# Mutations in an antibody Fv against a DUF3764 domain-containing protein

The target was a DUF3764 domain-containing protein from Rhodospirillales.

Target sequence: MSLTAIITFEISNTYEEWEPGFYAAQPTARKAGIYDLAHGYDPENPNKCMVVVQAPSVEALQEFFNKNVEAVAASGHIIESTLISFYNV

Starting Fv, numbered sequentially along each chain: VH: EVQLQQSGAELVRPGASVKLSCTASGFTFTSYLAHWVKQRPEQGLEWIGRILLKNGNTRYAPKFQDKATITADTSSNTAYLQLSSLTSEDTAVYYCTRQDVDTGEPMAYWGQGTTLTVSS VL: DIQMTQTTSSLSASLGDRVTISCRASQDIFFFLNWYQQKPDGTVKLLIYYINNLASGVPSRFSGSGSGTDYSLTISNLEQEDIATYFCQQSFENTYTFGGGTKLEIK

This is the structural model for those sequences.
Amino acid sequence: MSLTAIITFEISNTYEEWEPGFYAAQPTARKAGIYDLAHGYDPENPNKCMVVVQAPSVEALQEFFNKNVEAVAASGHIIESTLISFYNV
Amino acid sequence: EVQLQQSGAELVRPGASVKLSCTASGFTFTSYLAHWVKQRPEQGLEWIGRILLKNGNTRYAPKFQDKATITADTSSNTAYLQLSSLTSEDTAVYYCTRQDVDTGEPMAYWGQGTTLTVSS
Amino acid sequence: DIQMTQTTSSLSASLGDRVTISCRASQDIFFFLNWYQQKPDGTVKLLIYYINNLASGVPSRFSGSGSGTDYSLTISNLEQEDIATYFCQQSFENTYTFGGGTKLEIK
């Protein structure tokens, strides 16, 4: 009973500056049942990033994202640019 | 403390263009979005667009794509809204607002508003 | 094209009352729902962001709730300074839409 979320967003910094913040958040995400499957950036538009996560539910991801929105923003993630697609797996 | 000071009221004729300004003081070198919002009494608040001050990237509401141009001058901490081909529908109060993209709070800082009157 | 509806355009209440202002989105907006206060002099400030996060300097008598398409702003223990118009606003997927506003008056 899990799903995959494909999340794209813009960053206000560089991928090199953003990625450490993403890694720093992973212990907290794992405690919420959210696991990093892949992440990267568009090589032709480097301020556009993607993450792919496994999550126990849509609601779990919503709660985690909203509860941690300050840390997510601090990594350079422009919150309102976020696009999320959900897939059963 | 960040404060936003907008340019003064404008009275212009239809067909003209106008450029409104919004200058920040107490501004630190962080990543800010500068937004512009239109308010007419019967239409409420309408988002026009935004610019990321760090790199100049813009986004506009579709309604304003051909009406508005947003620019910035980082050396003077000023964002601009240019409105073209003015009509009576452009008569409104225009707000600038700033969002620190690093905090997660949206439009937290608001200017005092600039009244634009388009009259023949 | 996300529309935000505040069906109550005007509301009267007494000092000390608990007031709830409603907002409905035309589609699910995840958690991207914010509330703004506009004073009669035109001054605008952010009250609540992302459903229920209290903005800096906002009194704790303000709170937000909701999910999906239905959202509310609650003011407990209404004070004179709360005379204002209250706007909900969605900020989902690089779009920004405000509700029509709810004008709050003190009896």

All structures were computed, and every statement about binding is a prediction drawn from a modelled interface, not a measurement.

## Light-chain Glu93→Gln

Light-chain Glu93, in CDR-L3, rested against target Leu83. Its mutation to glutamine was predicted to be neutral, and the starting Fv remained the working design. The similarly sized Gln93 kept the contact, which apparently did not depend on charge.

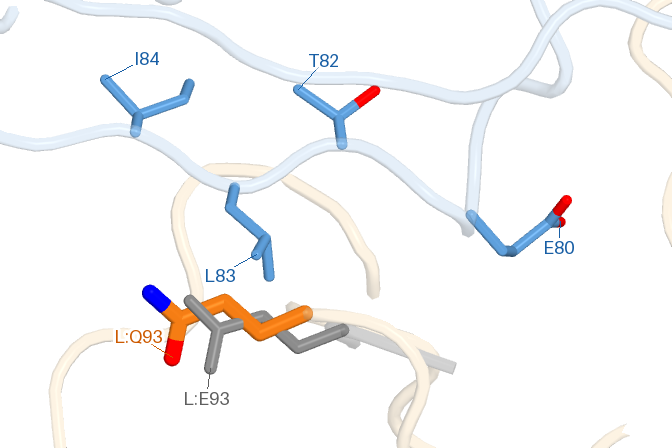
Light-chain Glu93→Gln, with the old side chain gray, the new one orange, and target Glu80, Thr82, Leu83 and Ile84 blue. The close-ups each come from a single predicted structure, whose polar contacts are dashed; the text counts only contacts that most of the models share.

## Heavy-chain Asp102→Ile; light-chain Ser91→Tyr and Glu93→Leu

Heavy-chain Asp102 shared a backbone hydrogen bond with target Ala74, while light-chain Ser91 and Glu93 touched target Glu80 and Leu83, respectively. Predicted affinity fell sharply when all three were replaced. Tyr91 still met Glu80, but Ile102 and Leu93 only grazed the target, and light-chain Asn94 lost its backbone bond to Glu80. The bulky tyrosine may have displaced CDR-L3, although its effect was not isolated.

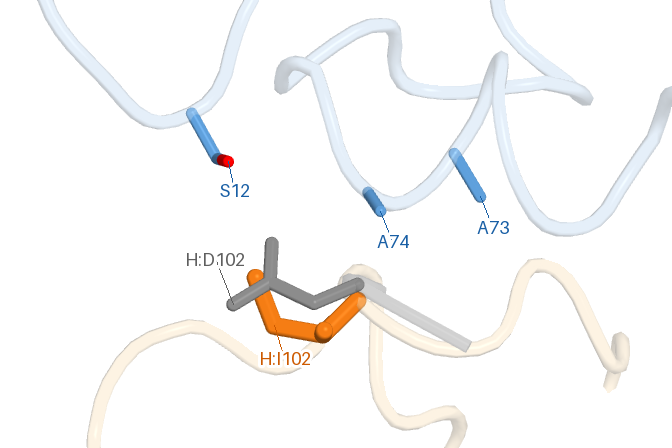
Heavy-chain Asp102→Ile beside target Ser12, Ala73 and Ala74.

## Heavy-chain Arg50→Thr and Asn57→Gln; light-chain Phe31→Glu

Heavy-chain Arg50 brushed target Glu10, heavy-chain Asn57 had no steady partner, and light-chain Phe31 lay against target Phe65 and Asn66. The mutations were expected to hurt binding severely. The candidate could not be placed reliably on the target, leaving its contacts unknown. Putting a carboxylate against the nonpolar Phe65 was one plausible cost.

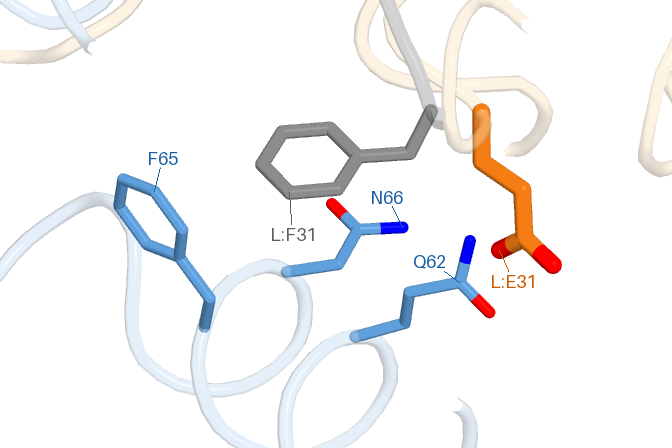
Light-chain Phe31→Glu, superimposed on the working design's pose, with target Gln62, Phe65 and Asn66.

## Heavy-chain Asp102→Leu

This candidate changed only heavy-chain Asp102, the CDR-H3 residue bonded to target Ala74. Predicted affinity held level, and the mutation was not kept. Leu102 preserved the bond, as suits an interaction between backbone atoms. Elsewhere, heavy-chain Val101 gained contact with target Ile78, while light-chain Asn53 lost its hydrogen bond to target Asn66.

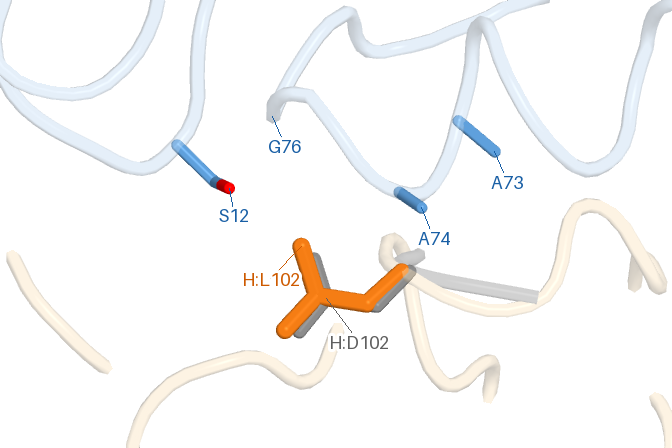
Heavy-chain Asp102→Leu with target Ser12, Ala73, Ala74 and Gly76.

## Heavy-chain Pro106→Tyr; light-chain Phe32→Trp and Ser91→Trp

Light-chain Phe32 contacted target Ile79, and light-chain Ser91 met target Glu80, which heavy-chain Pro106 just reached. Enlarging all three was predicted to be strongly deleterious. No dependable binding orientation emerged, perhaps because the larger rings could not fit together around two adjacent target residues.

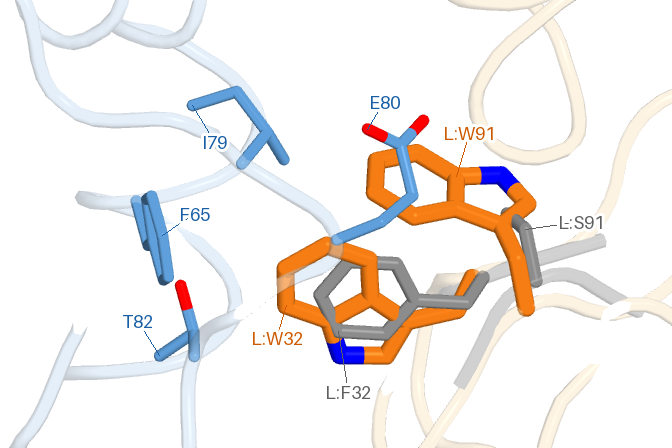
Light-chain Phe32→Trp and Ser91→Trp, superimposed on the working design's pose, with target Phe65, Ile79, Glu80 and Thr82.

## Heavy-chain Gly104→Pro; light-chain Phe30→Val and Tyr50→Val

Heavy-chain Gly104 skimmed target Val69 and Ala73, and light-chain Phe30 covered target Gln62, Ile84 and Phe86. Light-chain Tyr50 lay on target Val69 and Ile79 and hydrogen-bonded to Asn66 and Glu80. The combination was predicted to impair binding.

Pro104 packed against target Val69, Glu70 and Ala73, but Val30 kept only Phe86, and Val50 touched only Phe65. Losing aromatic surface and the tyrosine's bonds probably outweighed what the proline added.

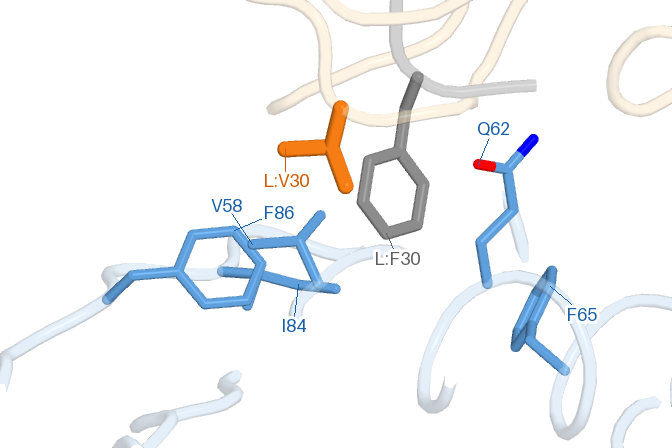
Light-chain Phe30→Val among target Val58, Gln62, Phe65, Ile84 and Phe86.

## Heavy-chain Tyr32→Pro and Thr103→Gly; light-chain Glu93→Gln

Heavy-chain Tyr32 made no consistent contact, heavy-chain Thr103 grazed target Glu70 and Ala73, and light-chain Glu93 touched target Leu83. Predicted affinity rose with these mutations, and the candidate became the working design.

Pro32 reached target Ile78, Gly103 remained peripheral, and Gln93 added a hydrogen bond to the backbone of target Ile84. Heavy-chain Leu33 settled against target Ile78 and Glu80, while heavy-chain Leu52 shifted from target Ser12 to Glu10. Heavy-chain Arg59 lost its salt bridge to Glu10, and heavy-chain Gln99 its bond to Glu80. Because Glu93→Gln alone had been neutral, the gain probably needed the heavy-chain mutations, perhaps through nonpolar packing around Ile78.

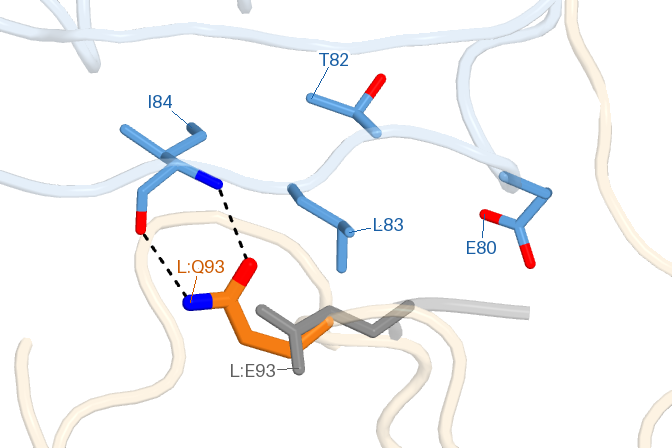
Light-chain Glu93→Gln beside target Glu80, Thr82, Leu83 and Ile84.

## Heavy-chain Pro32→Asn and Arg50→Gln; light-chain Phe32→His

Heavy-chain Pro32 and light-chain Phe32 sat on target Ile78 and Ile79, respectively, and heavy-chain Arg50 brushed target Ser81. Replacing them was expected to hurt binding. His32 held on to Ile79, but Asn32 and Gln50 found no steady partners, and heavy-chain Leu33 lost its packing. The polar contacts of heavy-chain Arg59 and Gln99 returned, suggesting that they were worth less than the cover over Ile78.

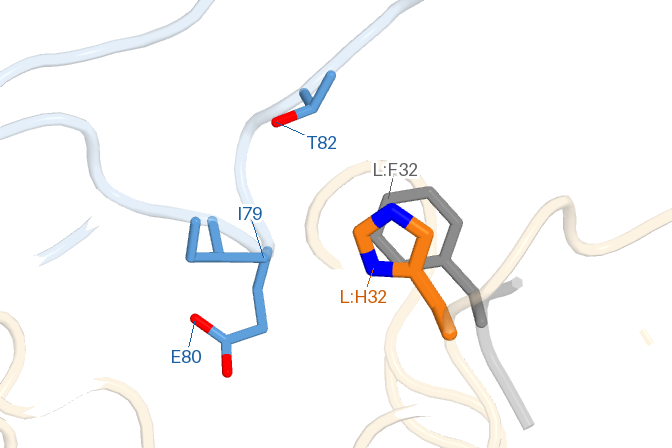
Light-chain Phe32→His with target Ile79, Glu80 and Thr82.

## Heavy-chain Val101→Leu; light-chain Phe31→Tyr and Tyr50→Trp

Heavy-chain Val101 scarcely reached target Ala73. Light-chain Phe31 contacted target Phe65, Asn66 and Ile79, and light-chain Tyr50 retained its packing and its bonds to target Asn66 and Glu80. The larger residues were predicted to impair binding greatly.

Leu101 only grazed target Ser12, and Tyr31 lost Asn66. Trp50 lay against target Val69, Ile79 and Glu80 without hydrogen bonds. Light-chain Ser91 also lost a bond to Glu80, though heavy-chain His35 gained one. Disturbed bonding around this carboxylate may have contributed.

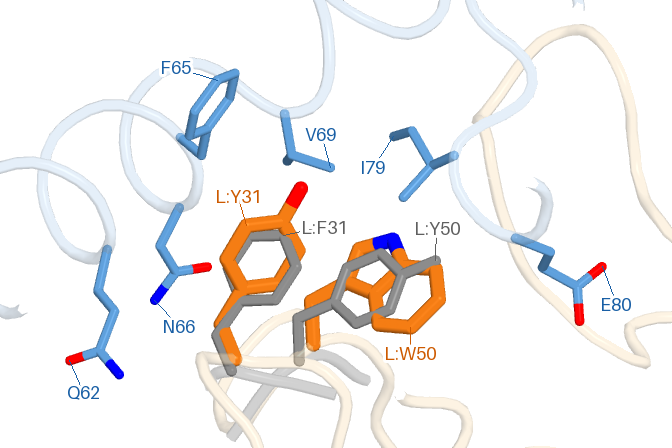
Light-chain Phe31→Tyr and Tyr50→Trp with target Phe65, Asn66, Val69, Ile79 and Glu80.

## Light-chain Asn53→His

Light-chain Asn53, in CDR-L2, formed a hydrogen bond with target Asn66. Histidine was predicted to improve binding and was carried forward. His53 bonded to both the side chain and backbone of Asn66 and packed against it and target Val69. The imidazole probably suited this partly polar helical surface by combining hydrogen bonding with a flat packing face.

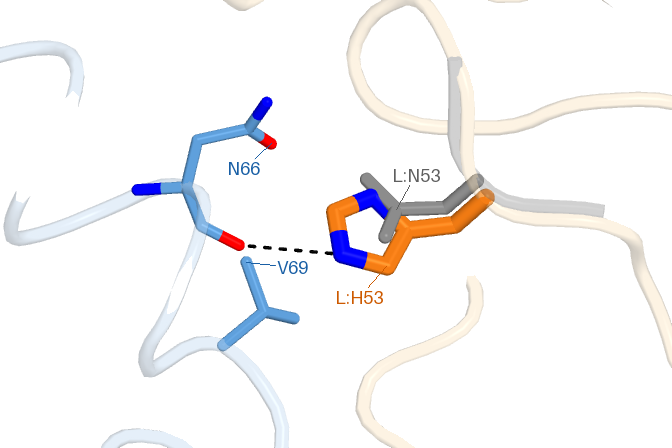
Light-chain Asn53→His beside target Asn66 and Val69.

## Heavy-chain Val101→Arg

Heavy-chain Val101 had no stable target contact in the working design. Arginine there was predicted to be neutral and was not adopted. It reached target Ser12 with a hydrogen bond, whose value may have been offset by the cost of ordering a long, well-solvated side chain.

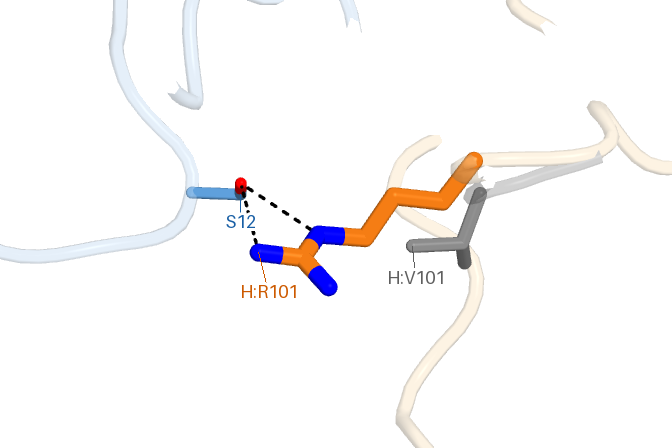
Heavy-chain Val101→Arg with target Ser12.

## Light-chain Phe32→Tyr

Light-chain Phe32, in CDR-L1, leaned on target Ile79. Adding a hydroxyl left predicted affinity about the same, so phenylalanine stayed. Tyr32 kept the packing and bonded to the Ile79 backbone, while light-chain Tyr96 gained a bond to target Glu80. These bonds may simply have replaced ones made with water.

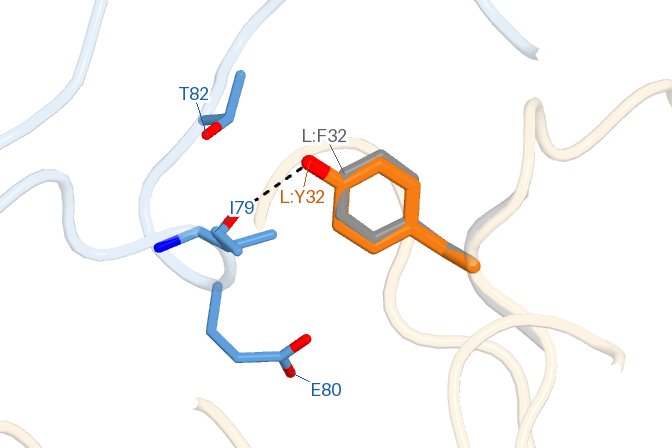
Light-chain Phe32→Tyr beside target Ile79, Glu80 and Thr82.

## Heavy-chain Asn55→Asp; light-chain Phe31→Val and Tyr49→Phe

Heavy-chain Asn55 hydrogen-bonded to target Glu10. Light-chain Phe31 spanned target Gln62, Phe65, Asn66, Val69 and Ile79, and light-chain framework residue Tyr49 skimmed target Val69 and Glu70. The set was expected neither to help nor to hurt, and was not retained.

Asp55 put a like charge near Glu10, Val31 lost Val69 and Ile79, and Phe49 stayed marginal. Heavy-chain Lys54 gained contact with target Asn47, but the contacts did not clearly explain the tolerance.

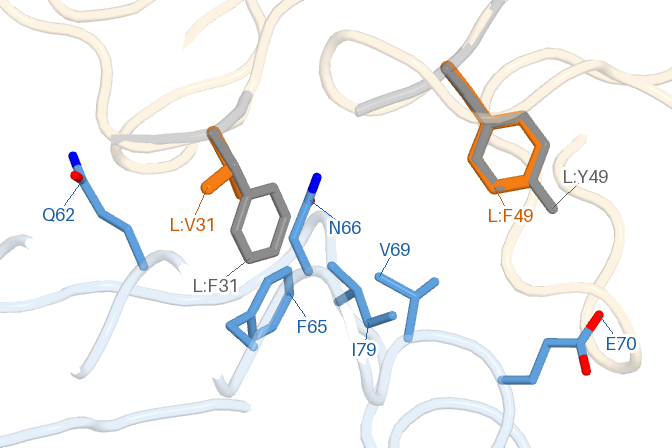
Light-chain Phe31→Val and Tyr49→Phe with target Gln62, Phe65, Asn66, Val69, Glu70 and Ile79.

## Heavy-chain Leu52→Asp; light-chain Phe30→His and Tyr50→Trp

Heavy-chain Leu52 touched target Glu10, and light-chain Tyr50 bonded to target Glu80. Light-chain Phe30 now occupied a largely nonpolar patch of target Val58, Leu61, Gln62, Phe65, Ile84 and Phe86. With the three mutations, predicted affinity fell steeply.

Asp52 moved to target Ser12, and His30 merely brushed Gln62. As in the earlier Trp50 candidate, light-chain positions 50 and 91 lost their bonds to Glu80. Both that loss and the vacated patch were likely costs.

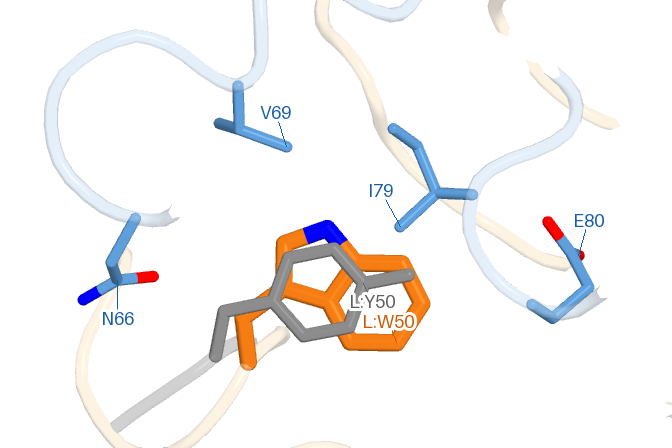
Light-chain Tyr50→Trp among target Asn66, Val69, Ile79 and Glu80.

## Heavy-chain Leu52→Ile and Asn57→Ala; light-chain Phe30→Ser

Heavy-chain Leu52 and, faintly, Asn57 contacted target Glu10, while light-chain Phe30 filled the nonpolar patch. These mutations were predicted to be deleterious. Ile52 met target Ser12 and Ile78, Ala57 had no steady partner, and Ser30 hardly reached target Gln62. A small polar residue was probably a poor substitute for the phenyl ring.

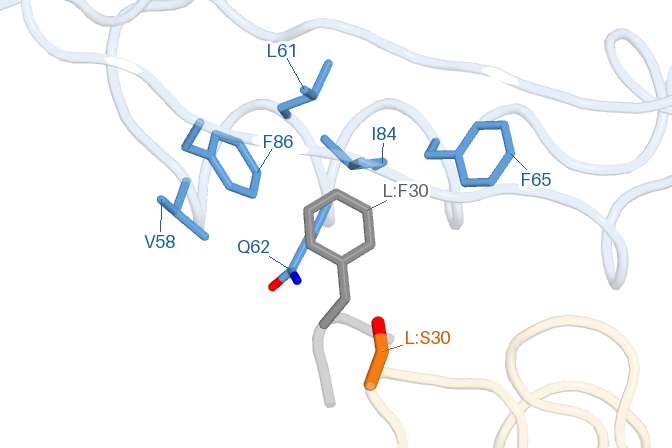
Light-chain Phe30→Ser with target Val58, Leu61, Gln62, Phe65, Ile84 and Phe86.

## Heavy-chain Asn55→His

Heavy-chain Asn55, in CDR-H2, was bonded to target Glu10. Histidine made little difference to predicted affinity, and the working design stood. His55 instead bonded to and rested on target Asn47, while heavy-chain Lys54 lost contact with target Ser12 and Asn13, apparently an even trade.

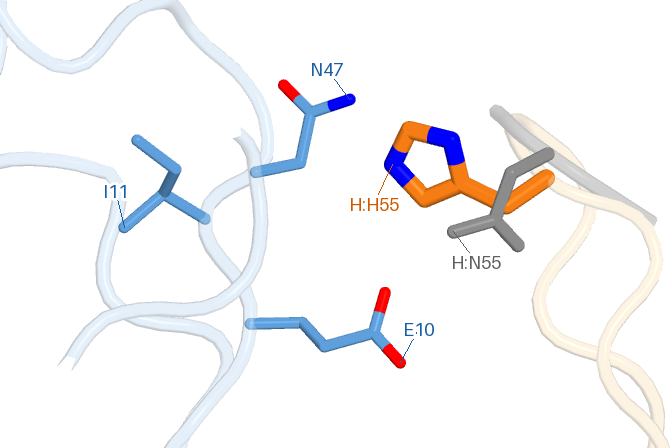
Heavy-chain Asn55→His beside target Glu10, Ile11 and Asn47.

## Heavy-chain Gly103→Thr; light-chain His53→Asn and Gln93→Glu

Heavy-chain Gly103 skimmed target Val69, Glu70 and Ala73, while light-chain His53 and Gln93 bonded to target Asn66 and Ile84, respectively. Restoring the starting residues was expected to hurt binding substantially.

Thr103 stayed peripheral, and Asn53 only grazed Asn66. Glu93 kept target Leu83 but lost the backbone bond, possibly because a carboxylate cannot donate a hydrogen bond. Heavy-chain Leu33 also left target Ile78. Heavy-chain Pro32, the sole remaining mutation, thus seemed insufficient by itself.

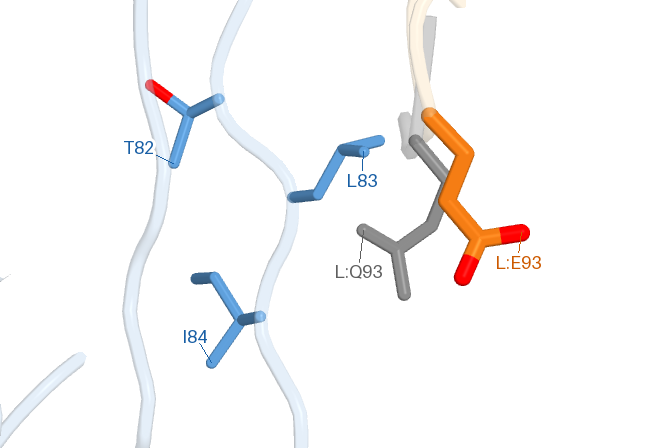
Light-chain Gln93→Glu with target Thr82, Leu83 and Ile84.

## Heavy-chain Leu33→Phe and Asp100→Gly; light-chain Phe92→Tyr

Heavy-chain Leu33 lay against target Ile78 and Glu80, whereas heavy-chain Asp100 and light-chain Phe92 had no steady contacts. The mutations were predicted to be beneficial, and all three entered the working design.

Phe33 extended the packing to target Ser81, Gly100 remained out of contact, and Tyr92 brushed target Ile84 and Phe86. Heavy-chain Arg50 replaced light-chain Tyr96 in bonding to the Glu80 backbone, and heavy-chain Lys54 moved its backbone partner from target Asn13 to Ile11. The broader ring was a plausible contributor, as was a more flexible CDR-H3, but neither was tested alone.

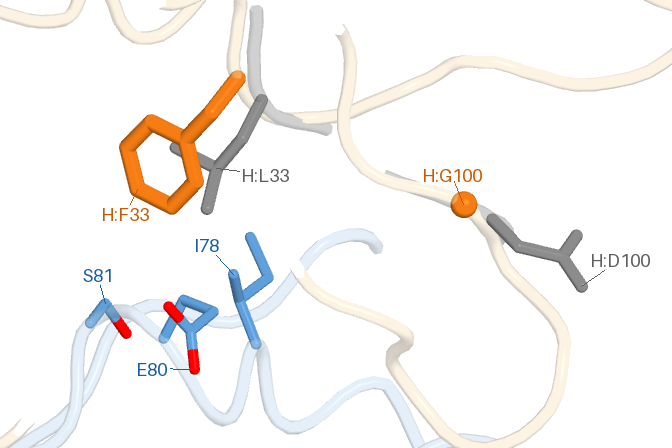
Heavy-chain Leu33→Phe and Asp100→Gly with target Ile78, Glu80 and Ser81.

## The resulting design and the target's preferences

This last candidate was the best overall, with a confidently modelled interface and predicted binding far better than at the start. It carried heavy-chain Tyr32→Pro, Leu33→Phe, Asp100→Gly and Thr103→Gly, and light-chain Asn53→His, Phe92→Tyr and Glu93→Gln.

Final sequence: VH: EVQLQQSGAELVRPGASVKLSCTASGFTFTSPFAHWVKQRPEQGLEWIGRILLKNGNTRYAPKFQDKATITADTSSNTAYLQLSSLTSEDTAVYYCTRQGVDGGEPMAYWGQGTTLTVSS VL: DIQMTQTTSSLSASLGDRVTISCRASQDIFFFLNWYQQKPDGTVKLLIYYINHLASGVPSRFSGSGSGTDYSLTISNLEQEDIATYFCQQSYQNTYTFGGGTKLEIK

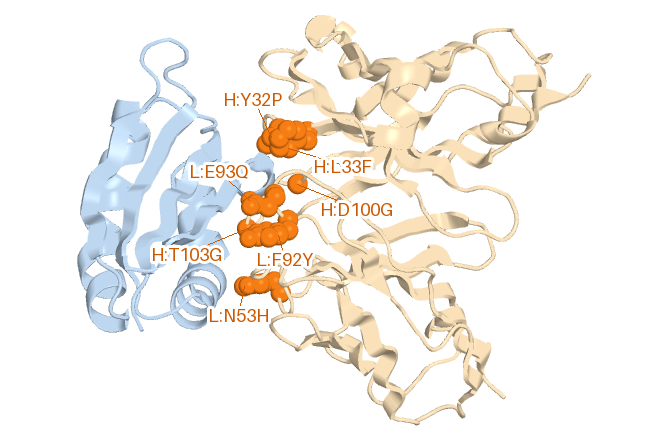
The final complex, with the target pale blue, the Fv pale orange, and side chains that differ from the start as orange spheres.

The predictions favored light-chain aromatic rings over the target's nonpolar surface: Phe30 in the patch around target Phe65, Ile84 and Phe86, phenylalanine or tyrosine at position 32 against target Ile79, and Tyr50 both packing and bonding to target Glu80. Light-chain Phe31 made broad contacts, although valine was tolerated in one combination. Light-chain His53, facing target Asn66 and Val69, gave the only gain traced to a single mutation.

In combination, the predictions also favored nonpolar heavy-chain Pro32 and Phe33 over target Ile78, glycines at heavy-chain positions 100 and 103, and the amide of light-chain Gln93 beside the target Ile84 backbone. Target Glu80 was held by hydrogen bonds from light-chain Tyr50, Ser91 and Tyr96.

The changes to avoid, all inferred from combined mutations, were small or polar residues at light-chain position 30, valine or tryptophan at light-chain position 50, bulky rings at light-chain position 91, and possibly an acid at light-chain position 31. New hydrogen bonds to target Ser12 or Asn47 brought no predicted gain.